# Nanobody substitutions at the surface of a GCN5-related N-acetyltransferase

The target, a GCN5-related N-acetyltransferase from Bacilli: MISFRNISRKDISKVSNLRMLLLNNPNSHYGSNNVEELNTIQNAFCDWLKINIENTNINIVISMNDEGVLTSMGIGIIDNRAPIKGSLSGKVGWISSLIVHPDFQNNGLGKETLAHLIEWFSEKSVNKITLQSTEHGEKLYEKMGFNKSIENTFIKEC

The starting binder, a nanobody (VHH): EVQLVESGGGLVQPGGSLTLSCAASGSTIIVYDVAWYRQAPGKKRELVAGITALGSTSYMDSVKGRFTISRDNAKNSVYLQMNSLRAEDTAVYYCAAEDLLYPKPLLYWGQGTLVTVSS

Folding the sequences together gives this model.
Amino acid sequence: MISFRNISRKDISKVSNLRMLLLNNPNSHYGSNNVEELNTIQNAFCDWLKINIENTNINIVISMNDEGVLTSMGIGIIDNRAPIKGSLSGKVGWISSLIVHPDFQNNGLGKETLAHLIEWFSEKSVNKITLQSTEHGEKLYEKMGFNKSIENTFIKEC
Amino acid sequence: EVQLVESGGGLVQPGGSLTLSCAASGSTIIVYDVAWYRQAPGKKRELVAGITALGSTSYMDSVKGRFTISRDNAKNSVYLQMNSLRAEDTAVYYCAAEDLLYPKPLLYWGQGTLVTVSS
């Protein structure tokens, strides 16, 4: 039986370990090929979790089976921006770190995790939700009603 | 559950080199800490080298500078490069993996590969 809930402080280690699946992908926006950098990112994420567990603009959803194995996770973040088409309040939702444990894939956990985040955004009156997808996540997001942006993203590192 | 298969063992002269491979199947090793152990006849199994999920390595004192552990997540494999082999290195070498997503520590073991260092 799979149950869903918000993260608590006791879950930080397991959540950090599951997120490693994203860190070791050199073609994603999450990770690196450098061992020291990966360990630095992992530690920074643990610290970020400790700070943000009580942040009301952040929702960290996890699922677990009856054996206590962490089966999925997802992070929802509310940003405040200038009003735009589709968000007159200026609130925009971001979804990140959407991960399903490899042994539990193809059981609808990605869809359910995403649905919990979308429901949370709705409860917060956030109607525009964005994300940056890895190649592997694109089909899920399209099935859930996300559309690819027609505008490019430009990144400058200073 | 992960299944581990070791290979690369054999007979080698003192001062020689071997590369051991640990091929994993049934699960990705990305979230596993992996280690090589060895067991000589009549002795307890001992930890030789370890590599964490993010790539940090450790070695027993007697093999530092001679052995190198590495991982290749794309090939789902871990390697032990053994150089400057000595008679004392003769043992069955085992690959072991710990799943970091399980709630309790549980090591998964391979069947082992024999290394014999002899003239």

The site combines helices and loops. At the start, the binder's CDR1 lies against target L21, N24 and P102, and CDR2 meets the helical residues M20, L38, N39 and Q42. CDR3 runs from target N17 and L18 to the loop residues G68, V69 and H101. Numbering is sequential along each chain and follows no antibody scheme.

None of these nanobodies has been made or assayed, so every structure and outcome is a prediction. Each variant is built on and compared with the incumbent, the best design so far, and substitutions are always in the binder.

## I30->Y and S56->H

In CDR1, I30 rests against target L21 and N24, while S56 in CDR2 hydrogen-bonds to target N39. Putting aromatic rings at both positions is predicted to destabilize the complex, and the starting design stays.

The variant has no reliable pose from which to read contacts. Tyrosine may be too bulky beside target L21, or histidine may fit poorly in the serine's place.

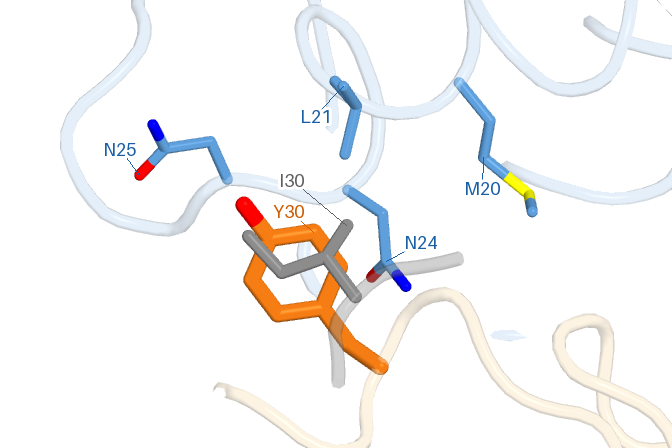
I30->Y near target M20, L21 and N24, with the old side chain in gray, the new one in orange and target residues in blue. Here and below, any dashes link polar atoms that lie close in one sampled model; only those that persist from model to model count as bonds in the text.

## S27->Y and L54->N

S27 in CDR1 only grazes target D103, whereas L54 in CDR2 sits among target M20, L38, N39 and Q42. With tyrosine and asparagine in their places, the variant is inferior by the score.

Its placement on the target is uncertain. Asparagine is close to leucine in size but polar, so one plausible cost is the loss of hydrophobic contact with target M20.

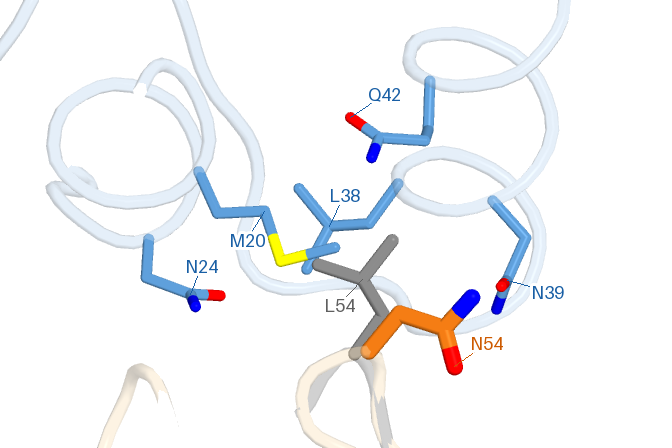
L54->N, with the variant laid onto the earlier design's pose, beside target M20, L38, N39 and Q42.

## Y102->W and P103->R

These CDR3 neighbours lie along a target loop, Y102 against V69 and P103 against G68. Enlarging both to tryptophan and arginine is predicted to destabilize the complex, so neither is kept.

No dependable pose emerges. The indole may crowd the loop, and arginine may bring positive charge too near target K14.

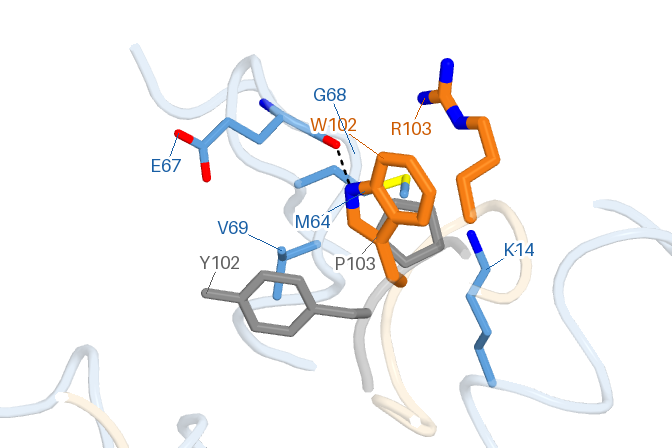
Y102->W and P103->R with target K14, E67, G68 and V69.

## L100->I and P103->E

L100 in CDR3 touches target N17 and M20 and hydrogen-bonds to N17 through its backbone, while P103 leans on target G68. The isoleucine and glutamate pair is predicted to stabilize the complex, and this variant becomes the incumbent.

I100 keeps both interactions with target N17 but leaves M20. E103 stays against target G68 and adds a backbone-to-backbone hydrogen bond with it. Proline has no amide hydrogen and restricts the backbone, so replacing it plausibly allows this pairing, though the two substitutions are not tested separately.

Elsewhere, binder T28 gains a backbone hydrogen bond to target D103, and V31 reaches target H101 and P102. CDR2 gives up the S56 hydrogen bond and L54's contacts with target N39 and Q42.

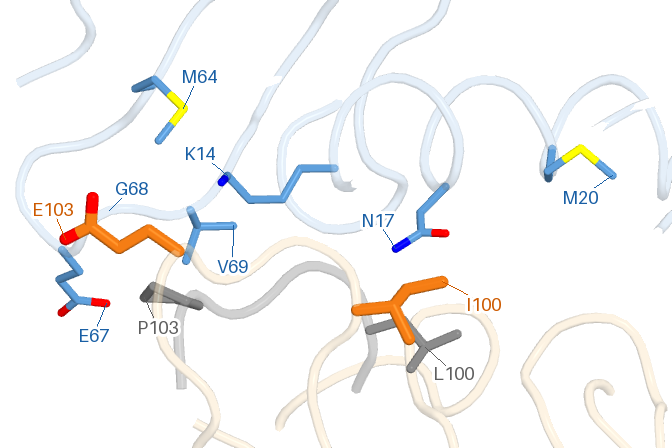
L100->I and P103->E with target K14, N17, M20 and G68.

## V31->L and L54->G

V31 in CDR1 now nestles among target L21, H101 and P102, and L54 touches target M20. This variant lengthens the first side chain and removes the second. By the score it is far inferior to the incumbent.

The model cannot place it reliably. Glycine leaves nothing to cover target M20 and may loosen CDR2, while leucine may overfill the valine's space.

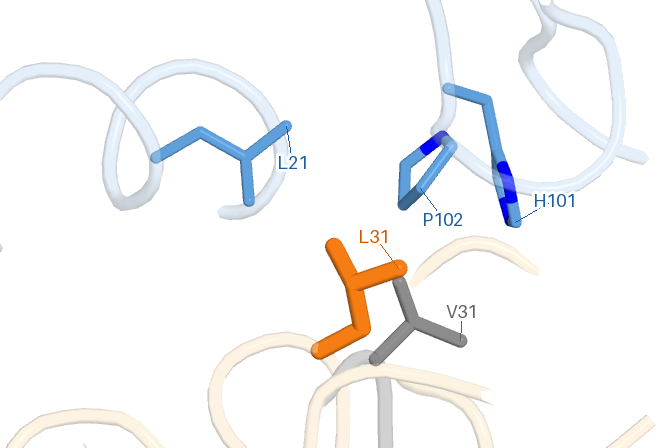
V31->L beside target L21, H101 and P102.

## L101->I and E103->Q

L101 in CDR3 contacts target N17, L18, L70 and H101, and its backbone pairs with that of L70. E103 pairs in the same way with target G68. Swapping them for isoleucine and glutamine is predicted to destabilize the complex severely.

With no trustworthy pose, the explanation rests on chemistry. Isoleucine branches next to the backbone, which could disturb both the fit and the pairing, and glutamine removes a negative charge near target K14.

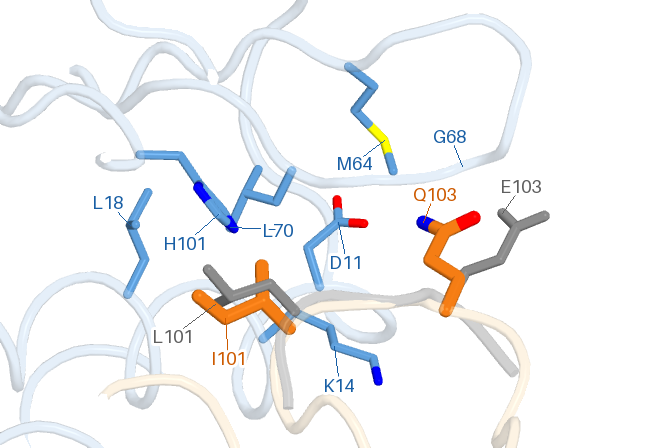
L101->I and E103->Q among target K14, L18, G68, L70 and H101.

## T28->N

T28 in CDR1 lies against target P102 and D103, with a backbone hydrogen bond to D103. Asparagine here is superior by the score and is carried forward.

N28 keeps the backbone bond and the contact with target P102, and its side chain now hydrogen-bonds to D103. As the only change, it earns the credit, probably because its amide reaches the carboxylate better than threonine's shorter side chain does.

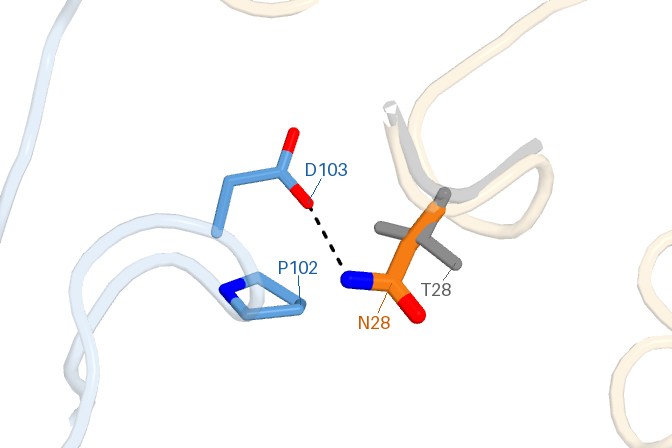
T28->N next to target P102 and D103.

## N28->G and E103->K

N28 holds target D103 through both side chain and backbone, and E103 pairs with target G68. Glycine removes the amide, and lysine reverses the charge. A large destabilization of the complex is predicted, leaving the incumbent in place.

The pose is too uncertain to interpret. Glycine cannot supply the side-chain bond to target D103, however, and lysine may be repelled by target K14.

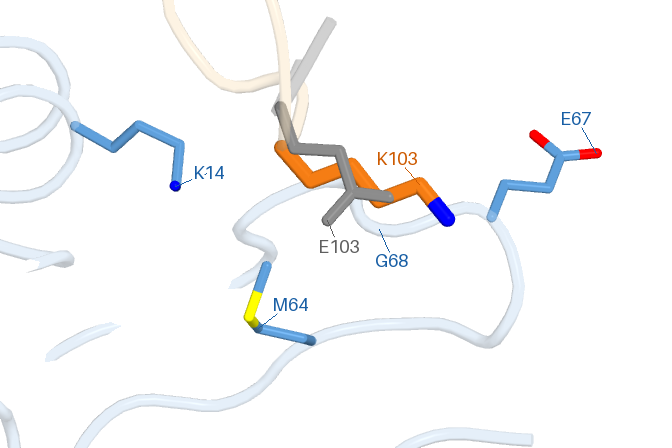
E103->K with target K14, M64, E67 and G68.

## S56->L and Y102->R

In the incumbent, S56 only brushes target V35 and N39, while Y102 lies across target E67, G68 and V69. Leucine and arginine together are predicted to stabilize the complex greatly, and both enter the new incumbent.

L56 settles against target V35, and R102 keeps only the V69 contact. Binder E103 now touches target K14, although it also comes near the like charge of target D11. A hydrophobic contact replacing an underused serine is an attractive explanation, but the arginine's share is unknown. It forms no salt bridge with target E67 in this model.

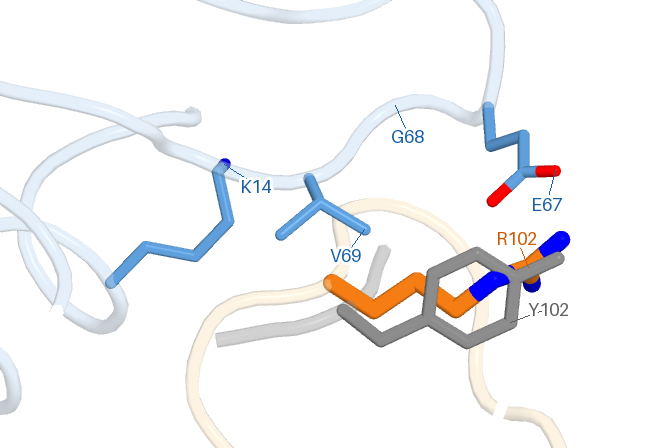
Y102->R beside target K14, E67, G68 and V69.

## V31->L and L54->R

V31 sits against target H101 and P102, and L54 against target M20. The variant with leucine and arginine at these positions is far inferior by the score.

Locally, the new contacts look good. L31 adds target L21, and R54 keeps M20, reaches N39 and hydrogen-bonds to Q42. Binder R102 even forms a salt bridge with target E67. However, N28 loses its contact with target P102 and its hydrogen bonds to D103, which suggests that the larger side chains shift CDR1 off a more valuable attachment.

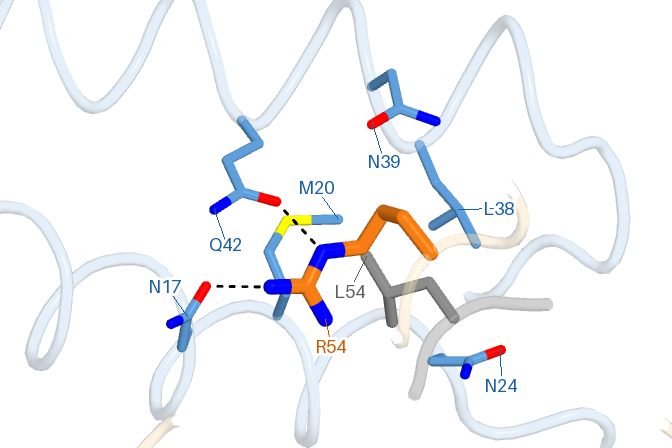
L54->R among target M20, L38, N39 and Q42.

## V31->H and R102->Q

Histidine replaces the valine that touches target H101 and P102, and glutamine replaces the arginine on target V69. The combination is predicted to destabilize the complex and is dropped.

H31 retains the valine's contacts and adds a hydrogen bond to target D103. Q102 trades target V69 for a hydrogen bond to the backbone of E67. Meanwhile, binder L101 no longer packs against target L70, and binder E1 approaches the like-charged target E67. The new polar bonds may not repay the lost hydrophobic packing.

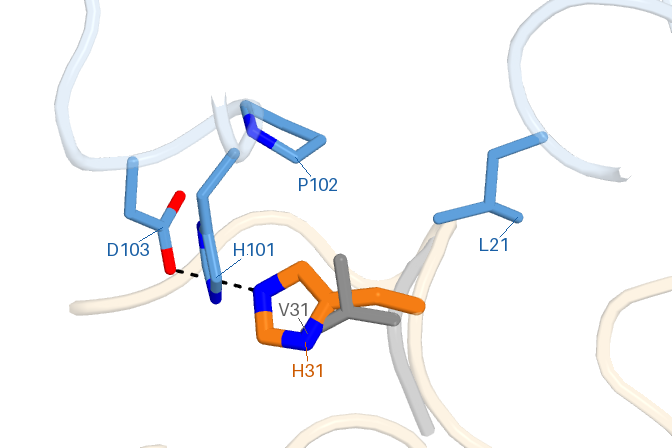
V31->H with target L21, H101, P102 and D103.

## V31->Q and L54->N

Here amides replace two hydrophobic residues, V31 on target H101 and P102 and L54 on target M20. The score puts the result far below the incumbent.

Q31 hydrogen-bonds to target H101 and N54 to target Q42, but the original packing disappears, as does N28's side-chain bond to target D103. Surface hydrogen bonds compete with water, so they are probably poor compensation for nonpolar contact.

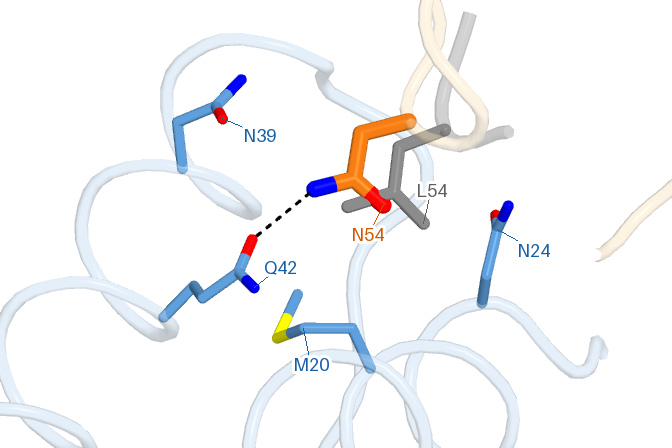
L54->N near target M20, N24, N39 and Q42.

## N28->Y and I30->W

N28 bonds to target D103 and touches P102, while I30 spans target L21 and P102. Installing tyrosine and tryptophan is predicted to destabilize the complex sharply.

Both rings touch target P102, but the bonds from position 28 to D103 and the contact from position 30 to L21 are gone. Binder V31 also leaves target H101, and CDR3 exchanges target V69 and K14 for E67 and M64. The added bulk seems to shift the wider interface.

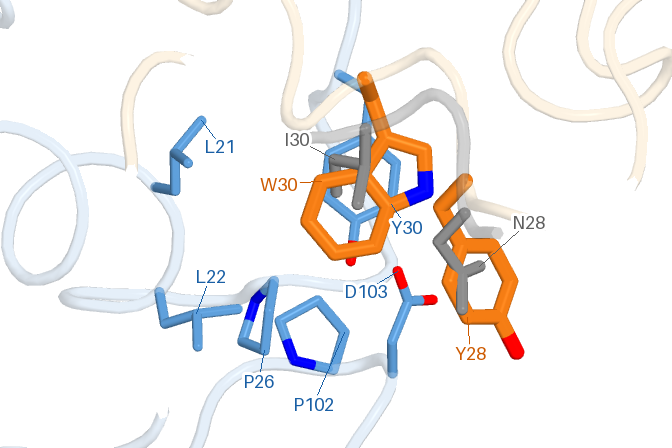
N28->Y and I30->W with target L21, P102 and D103.

## E103->R

E103 touches target K14 and G68, pairs with the G68 backbone and sits close to the negative target D11. Arginine, introduced alone, is inferior by the score.

The backbone bond survives, but R103 loses target K14 and lies near the positive target R5 and K10. This patch apparently behaves as a basic one despite D11. That reading also fits the earlier losses with arginine, glutamine and lysine here, although each came with a second substitution.

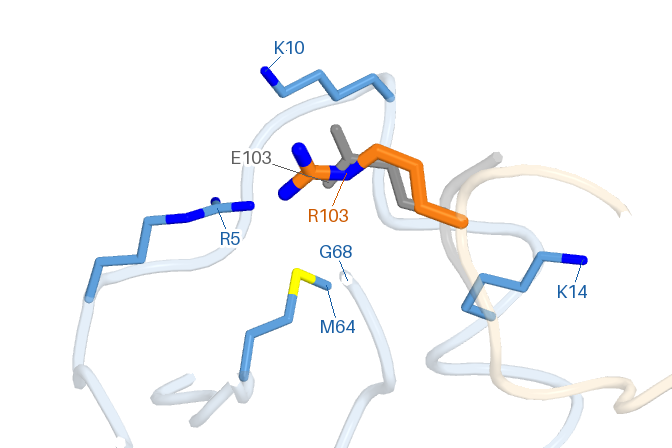
E103->R among target R5, K10, K14 and G68.

## S27->Y

In the incumbent, S27 hydrogen-bonds to target D103. Tyrosine, with no accompanying change, is predicted to destabilize the complex by a wide margin.

Y27 rests against target D103 without the hydrogen bond, and a new bond from binder R102 to the target E67 backbone does not make up for it. Tyrosine probably carries its hydroxyl too far out to do serine's job. Its bulk may also have contributed to the earlier loss alongside L54->N.

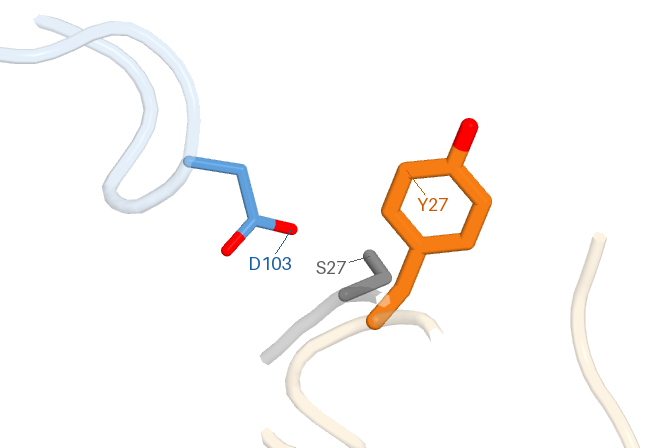
S27->Y beside target D103.

## The resulting design and what the target favors

The best design overall: EVQLVESGGGLVQPGGSLTLSCAASGSNIIVYDVAWYRQAPGKKRELVAGITALGLTSYMDSVKGRFTISRDNAKNSVYLQMNSLRAEDTAVYYCAAEDILREKPLLYWGQGTLVTVSS

It carries T28->N, S56->L, L100->I, Y102->R and P103->E. It is far superior to the start by the score, and its interface is predicted with moderate confidence.

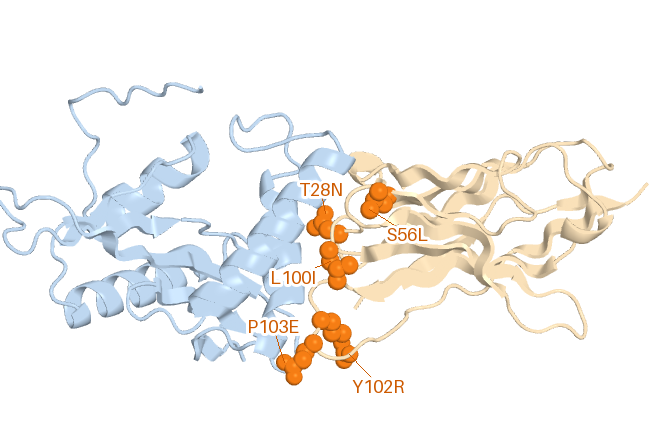
The whole final complex, with the target in pale blue, the binder in pale orange and the side chains that differ from the start as orange spheres.

In CDR1, the predictions favor small hydrogen-bond donors facing target D103. Serine at 27 and asparagine at 28 are each supported by a single-substitution comparison. Next to them, the aliphatic I30 and V31 together cover target L21, H101 and P102.

In CDR2, they favor hydrophobic side chains, with L54 on target M20 and L56 on target V35. Every variant that alters binder position 30, 31 or 54 fares worse, although none changes one of them alone.

In CDR3, the favored arrangement uses backbone hydrogen bonds from I100, L101 and E103 to target N17, L70 and G68, respectively. Leucine at 101 supplies broad packing, arginine at 102 lies on target V69, and glutamate suits the basic surroundings of position 103. The individual contributions of L56, I100 and R102 remain unresolved.

The predictions argue against large aromatics in CDR1, polar residues or glycine in place of the hydrophobic contacts, and positive charge at binder position 103. They also disfavor new contacts that come at the expense of CDR1's hydrogen bonds to target D103.